# Designing a minibinder against YceD

How do you grip a surface that is both greasy and acidic? On YceD, the large ribosomal RNA subunit accumulation protein from Sutterellaceae, leucines and a tyrosine lie beside clusters of carboxylates. A binder has to cover nonpolar surface without leaving charged groups short of partners.

The target sequence, possibly one domain of the protein: MSAVQIDVFRLSKERGTASGKFTAAELPLLAGHDGQFTEGQVEWSATGTEGRKHLAGAILRIEGKLIGSCCRCGDPLTVDVHLKTSFLFTKTESEADSMPISEDGEDEVVVGSSHFDVANWVQEELLLKLPLYPAHDVCKAPELPTDEEEELEDARPNPFAVLSSLKKH

The starting binder, 79 residues with three helices: SRKRRFSELDNAIPRKVIQRLINFMQERLEGGEGNRHYQIKLGLKLIKKAKEEARKLGVSEEIMELLDELEEMIRELAQ

Predicted structure:
């Protein structure tokens, strides 16, 4: 049971605060089948802001510790989480689509909801801020193949073919 | 004597991360909460981050080429 939902428009209007906790197990994008962070927990809080123009706003804060595996040696690695991100909420997807795509903006613009999925929101922010290749600064490298070169005939399917079916018409 | 590839990492680990990013994009866009614009923007940020981290770790040229190809695919989704 992980349906934590909030009304982000009301949160903004009332300058309210919502908060909670998630364990790594409750964040399947991080801890799922091929996920890198399988243990630990985070606390989150969302504080409504004035936003700007006609857009509601909130600040999401995430704090905690997540435990993953080092990509070099495979041993456990702990990542401290201290995140703060400002969001603006549109009412429709077409309104969000009309905003310029900017990777360096100060606010993230998303479609808001009166039943905004907090677990999904927290997971997306954690994916952006946690290392995708978690690794110790210094550790033993994994054992490497010998000097023999394998002549690989790479007949593997295009791993990206599945994404092409998702293009917008 | 042994020779090393250009990378300190076994290609299997970086390939697993690439596959995870592909799975993430598929699930977000197919399972959709109707926030396609944000999901594509998120994907572009993740691939940029993945490339920066991979460079720092010294992954093989093969892996960097796969990351470049993934970035191109995500940008095509934005069209």
């Amino acid at each position: 049971m992980s349906a934590v939902q909030i009304d982000v428009f009301r949160l903004s209007k009332e300058r309210g605060t919502a908060s909670g906790k998630f364990t790594a197990a409750e964040l399947p994008l991080l801890a799922g089948h091929d996920g890198q962070f399988t243990e630990g927990q985070v606390e989150w809080s969302a504080t409504g802001t004035e936003g700007r123009k006609h857009l509601a706003g909130a600040i999401l804060r995430i704090e905690g510790k997540l435990i993953g595996s080092c990509c070099r040696c495979g041993d456990p690695l702990t990542v401290d989480v201290h995140l703060k991100t400002s969001f603006l909420f549109t009412k429709t997807e077409s309104e969000a689509d009309s905003m310029p795509i900017s990777e360096d903006g100060e606010d993230e613009v998303v479609v808001g909801s009166s039943h905004f999925d907090v677990a999904n929101w927290v997971q997306e922010e954690l994916l952006l801020k946690l290392p995708l290749y978690p690794a110790h600064d210094v550790c033993k490298a994994p054992e490497l193949p010998t000097d023999e070169e394998e002549e690989l005939e790479d007949a593997r399917p295009n791993p990206f073919a599945v994404l092409s079916s998702l293009k917008k018409h | 004597s042994r020779k090393r590839r250009f990378s300190e990492l076994d290609n299997a680990i970086p390939r697993k991360v690439i596959q995870r990013l592909i799975n993430f994009m598929q699930e977000r866009l197919e399972g959709g909460e109707g926030n396609r614009h944000y999901q594509i923007k998120l994907g572009l940020k993740l691939i940029k981050k993945a490339k920066e981290e991979a460079r720092k770790l010294g992954v093989s040229e093969e892996i960097m080429e796969l990351l470049d190809e993934l970035e191109e695919m995500i940008r095509e989704l934005a069209q």

Every structure and binding effect here comes from a computer model, and none is measured. Each step mutates three binder residues in the parent, the best design so far, so individual contributions can only be inferred.

## The helices and their connecting loop

Q: What do arginine in place of Ser7, aspartate in place of Gln19 and arginine in place of Leu57 do to binding?

A: They weaken predicted binding. Arg57, on helix 2, still rests against target Tyr133 but brings positive charge near target Arg72. Asp19 pairs with target Arg156 while approaching the like-charged Glu151, and Arg7 finds no steady partner. Leucine may simply fit position 57 better. The parent stays.

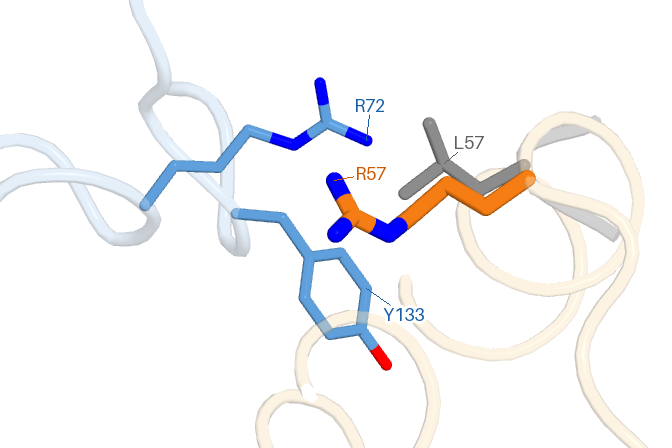
Arginine in place of Leu57 by target Arg72 and Tyr133, with the old binder overlaid on the new pose; old side chains are gray, new ones orange and target residues blue. These views use one predicted model apiece and draw its polar contacts as dashes; a bond that most other predictions lack is treated as absent in the text.

Q: Is the binder worse with tryptophan in place of Ile22, tyrosine in place of Asn35 and tyrosine in place of Ala50?

A: Yes, it is predicted to bind far worse. In the parent, Ile22 nestles against target Pro159, Phe160 and Leu163, Asn35 meets target Val111, and Ala50 grazes target Leu132 and Tyr133. Three bulky rings may overcrowd these spots, but the model cannot place the variant reliably, so the cause is uncertain.

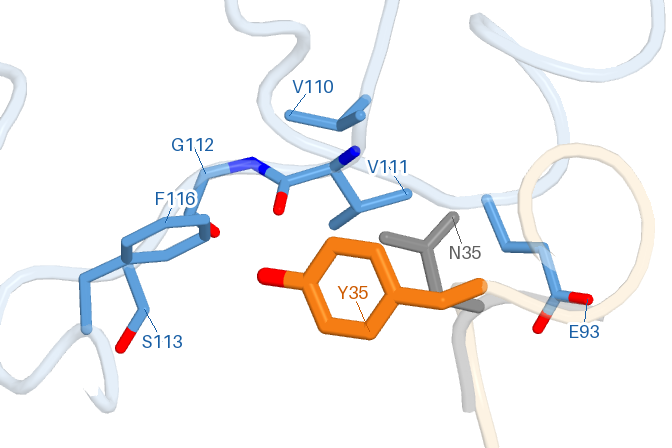
Tyrosine in place of Asn35, overlaid on the parent's pose near target Val110, Val111 and Phe116.

Q: How do tryptophan in place of Lys3, serine in place of Gly34 and tyrosine in place of Arg36 change binding?

A: They leave predicted binding as is. Tyr36 keeps the backbone hydrogen bond to target Glu93, which needs no particular side chain, and trades a bond to target Leu166 for contact with His169. Trp3 and Ser34 only brush the target. None is kept.

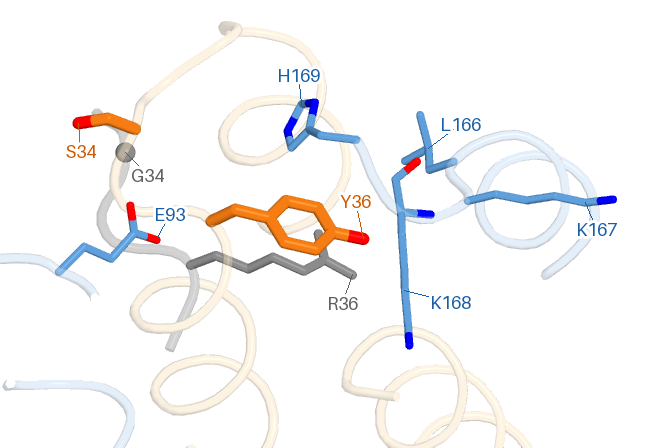
Tyrosine in place of Arg36 and serine in place of Gly34, near target Glu93, Lys168 and His169.

Q: What comes of glutamate in place of Lys3, proline in place of Gly34 and arginine in place of Tyr38?

A: Nothing notable; predicted binding holds steady. Arg38 retains tyrosine's contacts with target Val110 and Glu124 and adds salt bridges to Glu108, Glu124 and Glu125. Glu3 and Pro34 have no lasting contacts. The bridges may only repay the cost of pulling charges out of water. The parent stands.

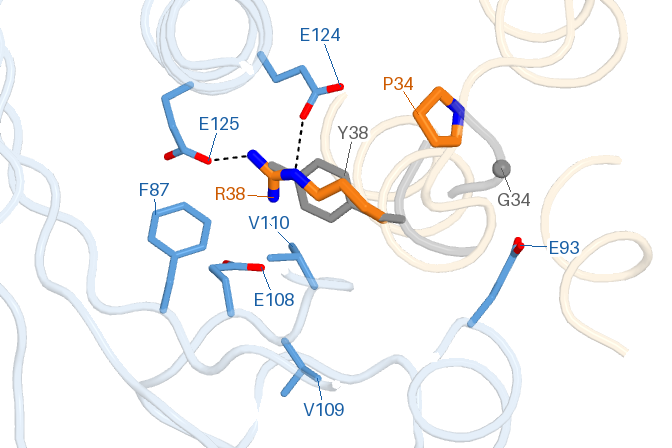
Arginine in place of Tyr38 and proline in place of Gly34, with target Glu93, Glu108, Glu124 and Glu125.

## Helix 1 and its neighbors

Q: Is the binder worse with tyrosine in place of Arg5, lysine in place of Glu8 and phenylalanine in place of Arg20?

A: No, it is predicted to bind better. Arg20 only skims the target, whereas Phe20 settles against target Leu29, Gly32, His33 and Leu127, plausibly shielding nonpolar surface from water. Tyr5, in the N-terminal loop, gains contact with target Ala141 and Pro142, while Lys8 remains peripheral. This becomes the parent.

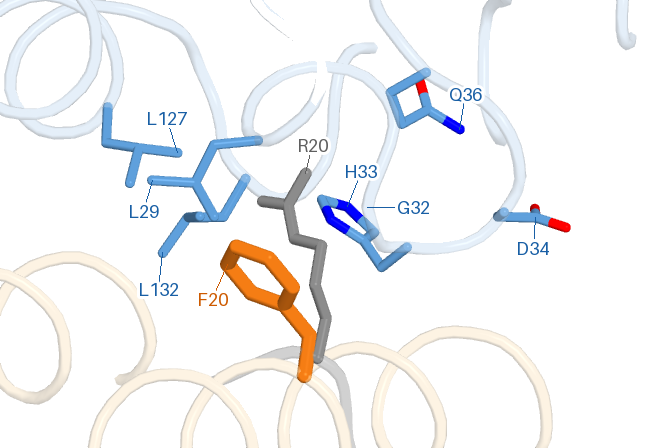
Phenylalanine in place of Arg20, among target Leu29, Gly32, His33 and Leu127.

Q: How do tyrosine in place of Ala12, valine in place of Pro14 and tyrosine in place of Phe20 affect binding?

A: Predicted binding stays about level. Tyr20 keeps target Gly32 and His33 but lets go of both leucines, apparently a tolerable loss. Val14 leans on target Tyr133 as proline does, and Tyr12 has no steady partner. The parent is unchanged.

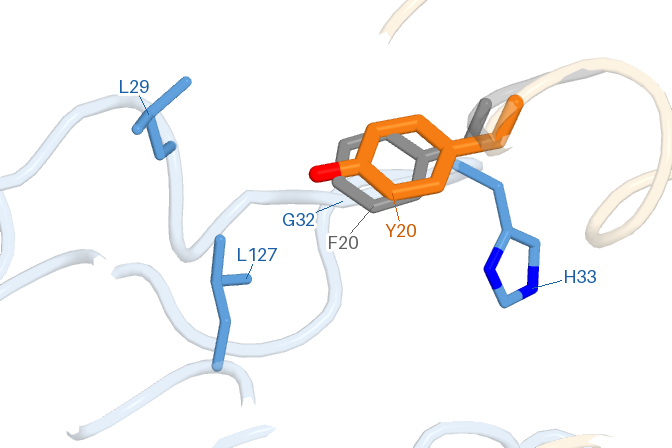
Tyrosine in place of Phe20, beside target Leu29, Gly32, His33 and Leu127.

Q: What do phenylalanine in place of Asn35, arginine in place of His37 and aspartate in place of Leu57 do?

A: They weaken predicted binding. Phe35 cannot make asparagine's side-chain hydrogen bond to the backbone of target Val111, and Asp57 abandons target Tyr133. Either loss could outweigh the new salt bridges, from Arg37 to target Asp97 and from Asp57 to target Arg72. All three are dropped.

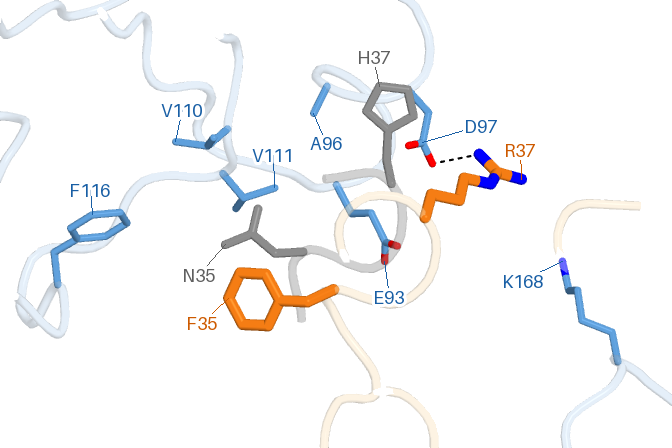
Arginine in place of His37 and phenylalanine in place of Asn35, near target Asp97 and Val111.

Q: Does the binder fare worse with aspartate in place of Met25, aspartate in place of Gly34 and phenylalanine in place of Leu42?

A: Yes, far worse in the prediction. Phe42 adds target Leu127 to leucine's contacts with Glu124 and Leu128, but the binder shifts and Val17 loses target Tyr133. The ring may be too large, or Asp25 may be ill suited beside nonpolar target Leu166. Asp34 hardly engages.

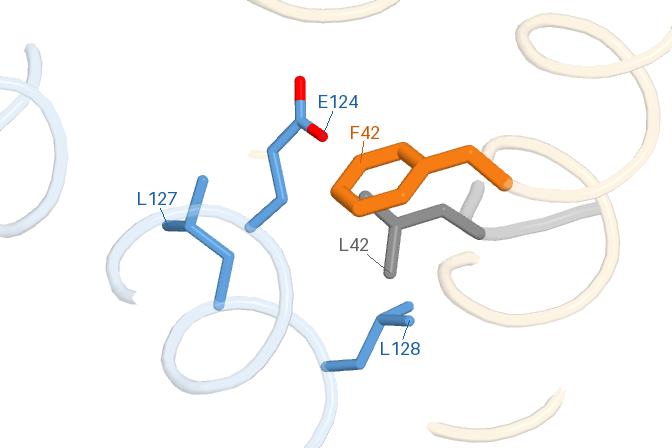
Phenylalanine in place of Leu42, with target Glu124, Leu127 and Leu128.

Q: How do arginine in place of Asn11, methionine in place of Ala12 and glutamate in place of Leu66 change binding?

A: They leave predicted binding as is. Met12 reaches target Glu148 and Leu152, Arg11 grazes the latter, and Glu66, on helix 3, mostly gives up target Phe160. These contacts either matter little or cancel out. The parent stays.

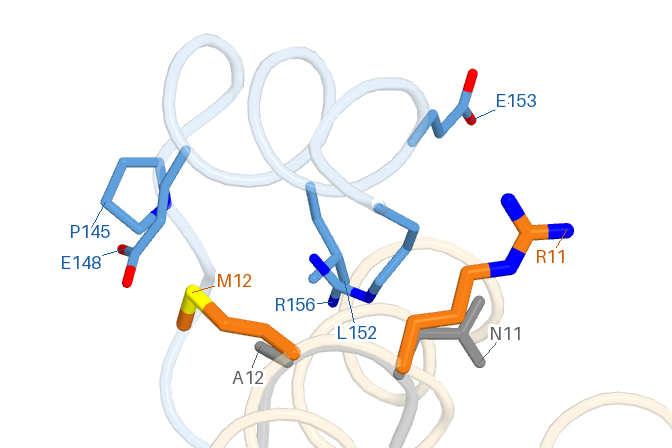
Methionine in place of Ala12 and arginine in place of Asn11, near target Glu148 and Leu152.

Q: What is the effect of arginine in place of Tyr5, valine in place of Ala12 and leucine in place of Phe20?

A: Nothing notable; predicted binding holds. Arg5 loses tyrosine's packing, Val12 meets target Glu150, and Leu20 retains target Leu29. Since restoring Arg5 shows no clear cost here, the earlier gain may owe more to a hydrophobic residue at position 20, aromatic or not. None is adopted.

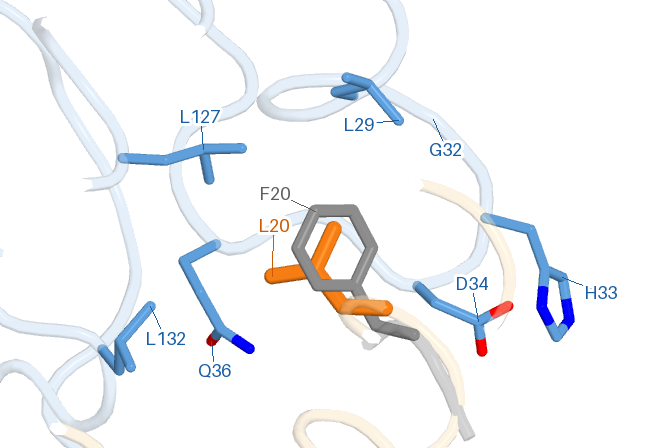
Leucine in place of Phe20, near target Leu29, His33 and Leu127.

## The acidic patch and the Tyr133 loop

Q: Is the binder worse with glycine in place of Ile18, glutamine in place of Arg28 and lysine in place of Leu66?

A: Yes, it is predicted to bind worse. Gln28 forfeits arginine's salt bridge to target Glu124 and hydrogen bond to Asn120, Lys66 leaves target Phe160, and the binder moves. Losing the charge pair is a plausible cause, though Gly18 could also loosen helix 1.

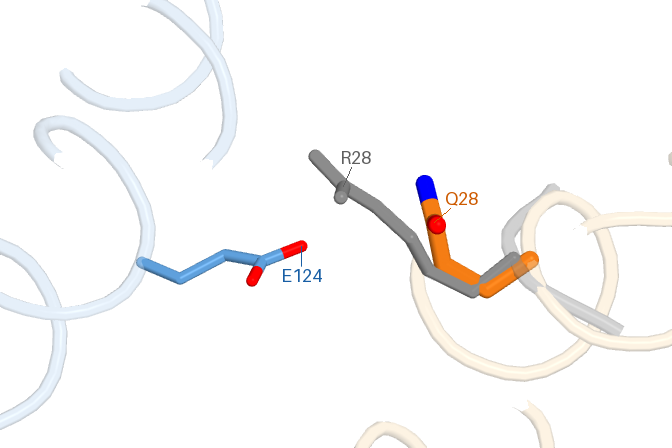
Glutamine in place of Arg28 by target Glu124, with the old binder overlaid on the new pose.

Q: How do arginine in place of Phe6, glutamine in place of Asn35 and lysine in place of Arg36 alter binding?

A: Predicted binding is much the same. Gln35 preserves the hydrogen bond to target Val111, as another amide can. Lys36 keeps only the backbone bond to target Glu93, and Arg6 loses phenylalanine's contact with target Arg72, seemingly at little cost. The parent remains.

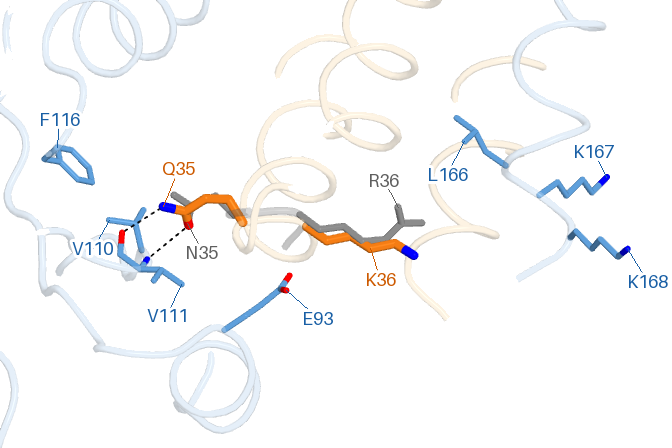
Glutamine in place of Asn35 and lysine in place of Arg36, near target Glu93 and Val111.

Q: What do glutamine in place of Tyr5, glutamine in place of Glu30 and alanine in place of Gln39 do to binding?

A: Predicted binding holds steady. Gln30 still touches target Leu166. Tyr5's packing and Gln39's hydrogen bond to target Glu124 both vanish, suggesting that neither is essential. These mutations are set aside.

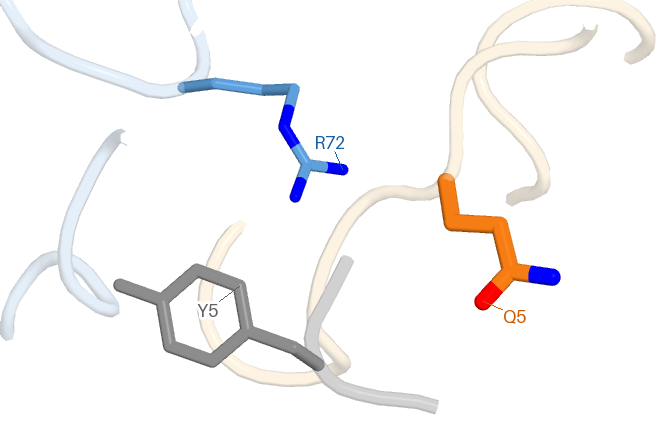
Glutamine in place of Tyr5, with target Arg72 and the old binder overlaid on the new pose.

Q: Is the binder worse with glutamine in place of Asn35, arginine in place of His37 and glutamate in place of Leu66?

A: No, it is predicted to bind better. His37 merely rests on target Asp97, whereas Arg37 forms a salt bridge with Asp104 and hydrogen bonds to the backbone of Ala96, Met99 and Pro100. Gln35 holds target Val111, and Glu66 disengages.

Both of those mutations appeared in neutral steps, making Arg37 the likeliest contributor. Yet it sat differently in the weaker design with Phe35 and Asp57, so context seems to matter. This is the new parent.

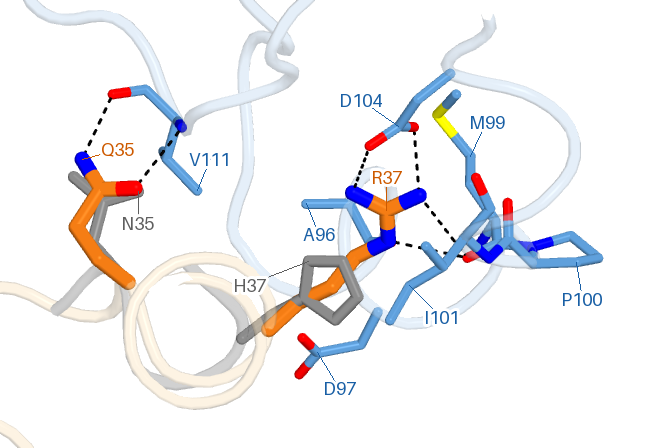
Arginine in place of His37 and glutamine in place of Asn35, with target Ala96, Met99, Pro100, Asp104 and Val111.

Q: How do methionine in place of Leu42, isoleucine in place of Leu57 and arginine in place of Leu67 change binding?

A: They erode predicted binding severely. Met42 keeps leucine's partners, and Ile57 retains target Tyr133 but loses Arg72. The binder shifts, and Pro14's backbone bond to target Tyr133 breaks. These changes hardly explain so large a drop; Arg67, with no steady target contact, may disturb the binder's own fold.

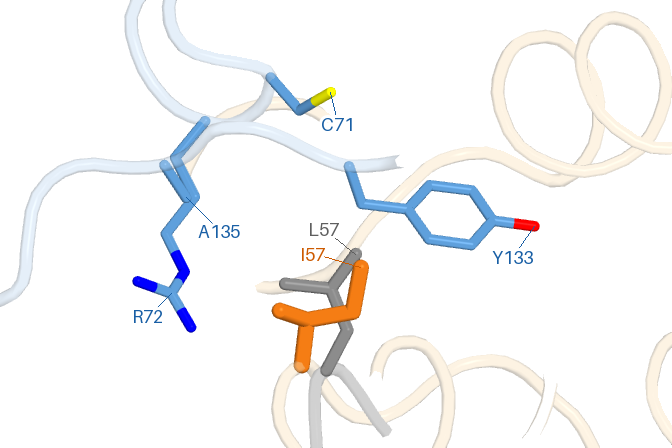
Isoleucine in place of Leu57, near target Arg72 and Tyr133.

## What this target wants

The best design carries Tyr5, Lys8, Phe20, Gln35, Arg37 and Glu66. It has a confidently modelled interface and is predicted to bind far better than the start.

Its sequence: SRKRYFSKLDNAIPRKVIQFLINFMQERLEGGEGQRRYQIKLGLKLIKKAKEEARKLGVSEEIMEELDELEEMIRELAQ

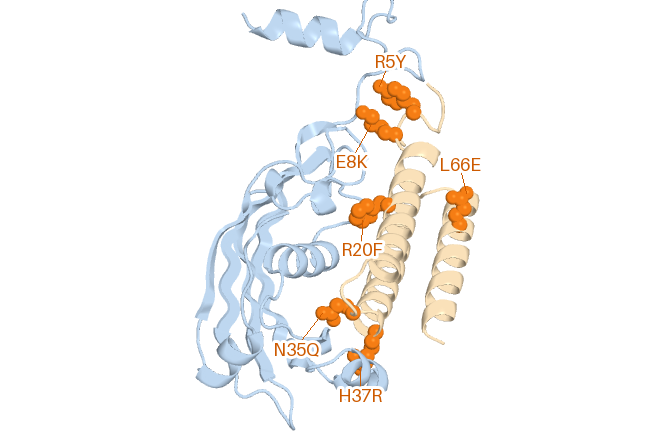
The final complex, with the target pale blue, the binder pale orange and side chains that differ from the start as orange spheres.

The predictions favor a nonpolar center: a hydrophobic residue at binder position 20 beside Phe24, facing target Leu29 and Leu127, with Leu42 and Leu46 against target Leu128. Binder Val17 and Leu57 cover target Tyr133, while Lys49 and Glu53 hydrogen-bond to that loop's backbone.

Around this center, they favor long positive side chains on the binder: Arg28 for target Glu124, Arg37 for Asp104, and Lys41 and Lys45 for Glu108. Binder position 35 suits an amide that can bond to target Val111.

They lean against rings at position 35, replacing Leu42 or Leu57, and removing Arg28's charge, although each was tried only alongside other mutations. Extra salt bridges alone do not guarantee better predicted binding.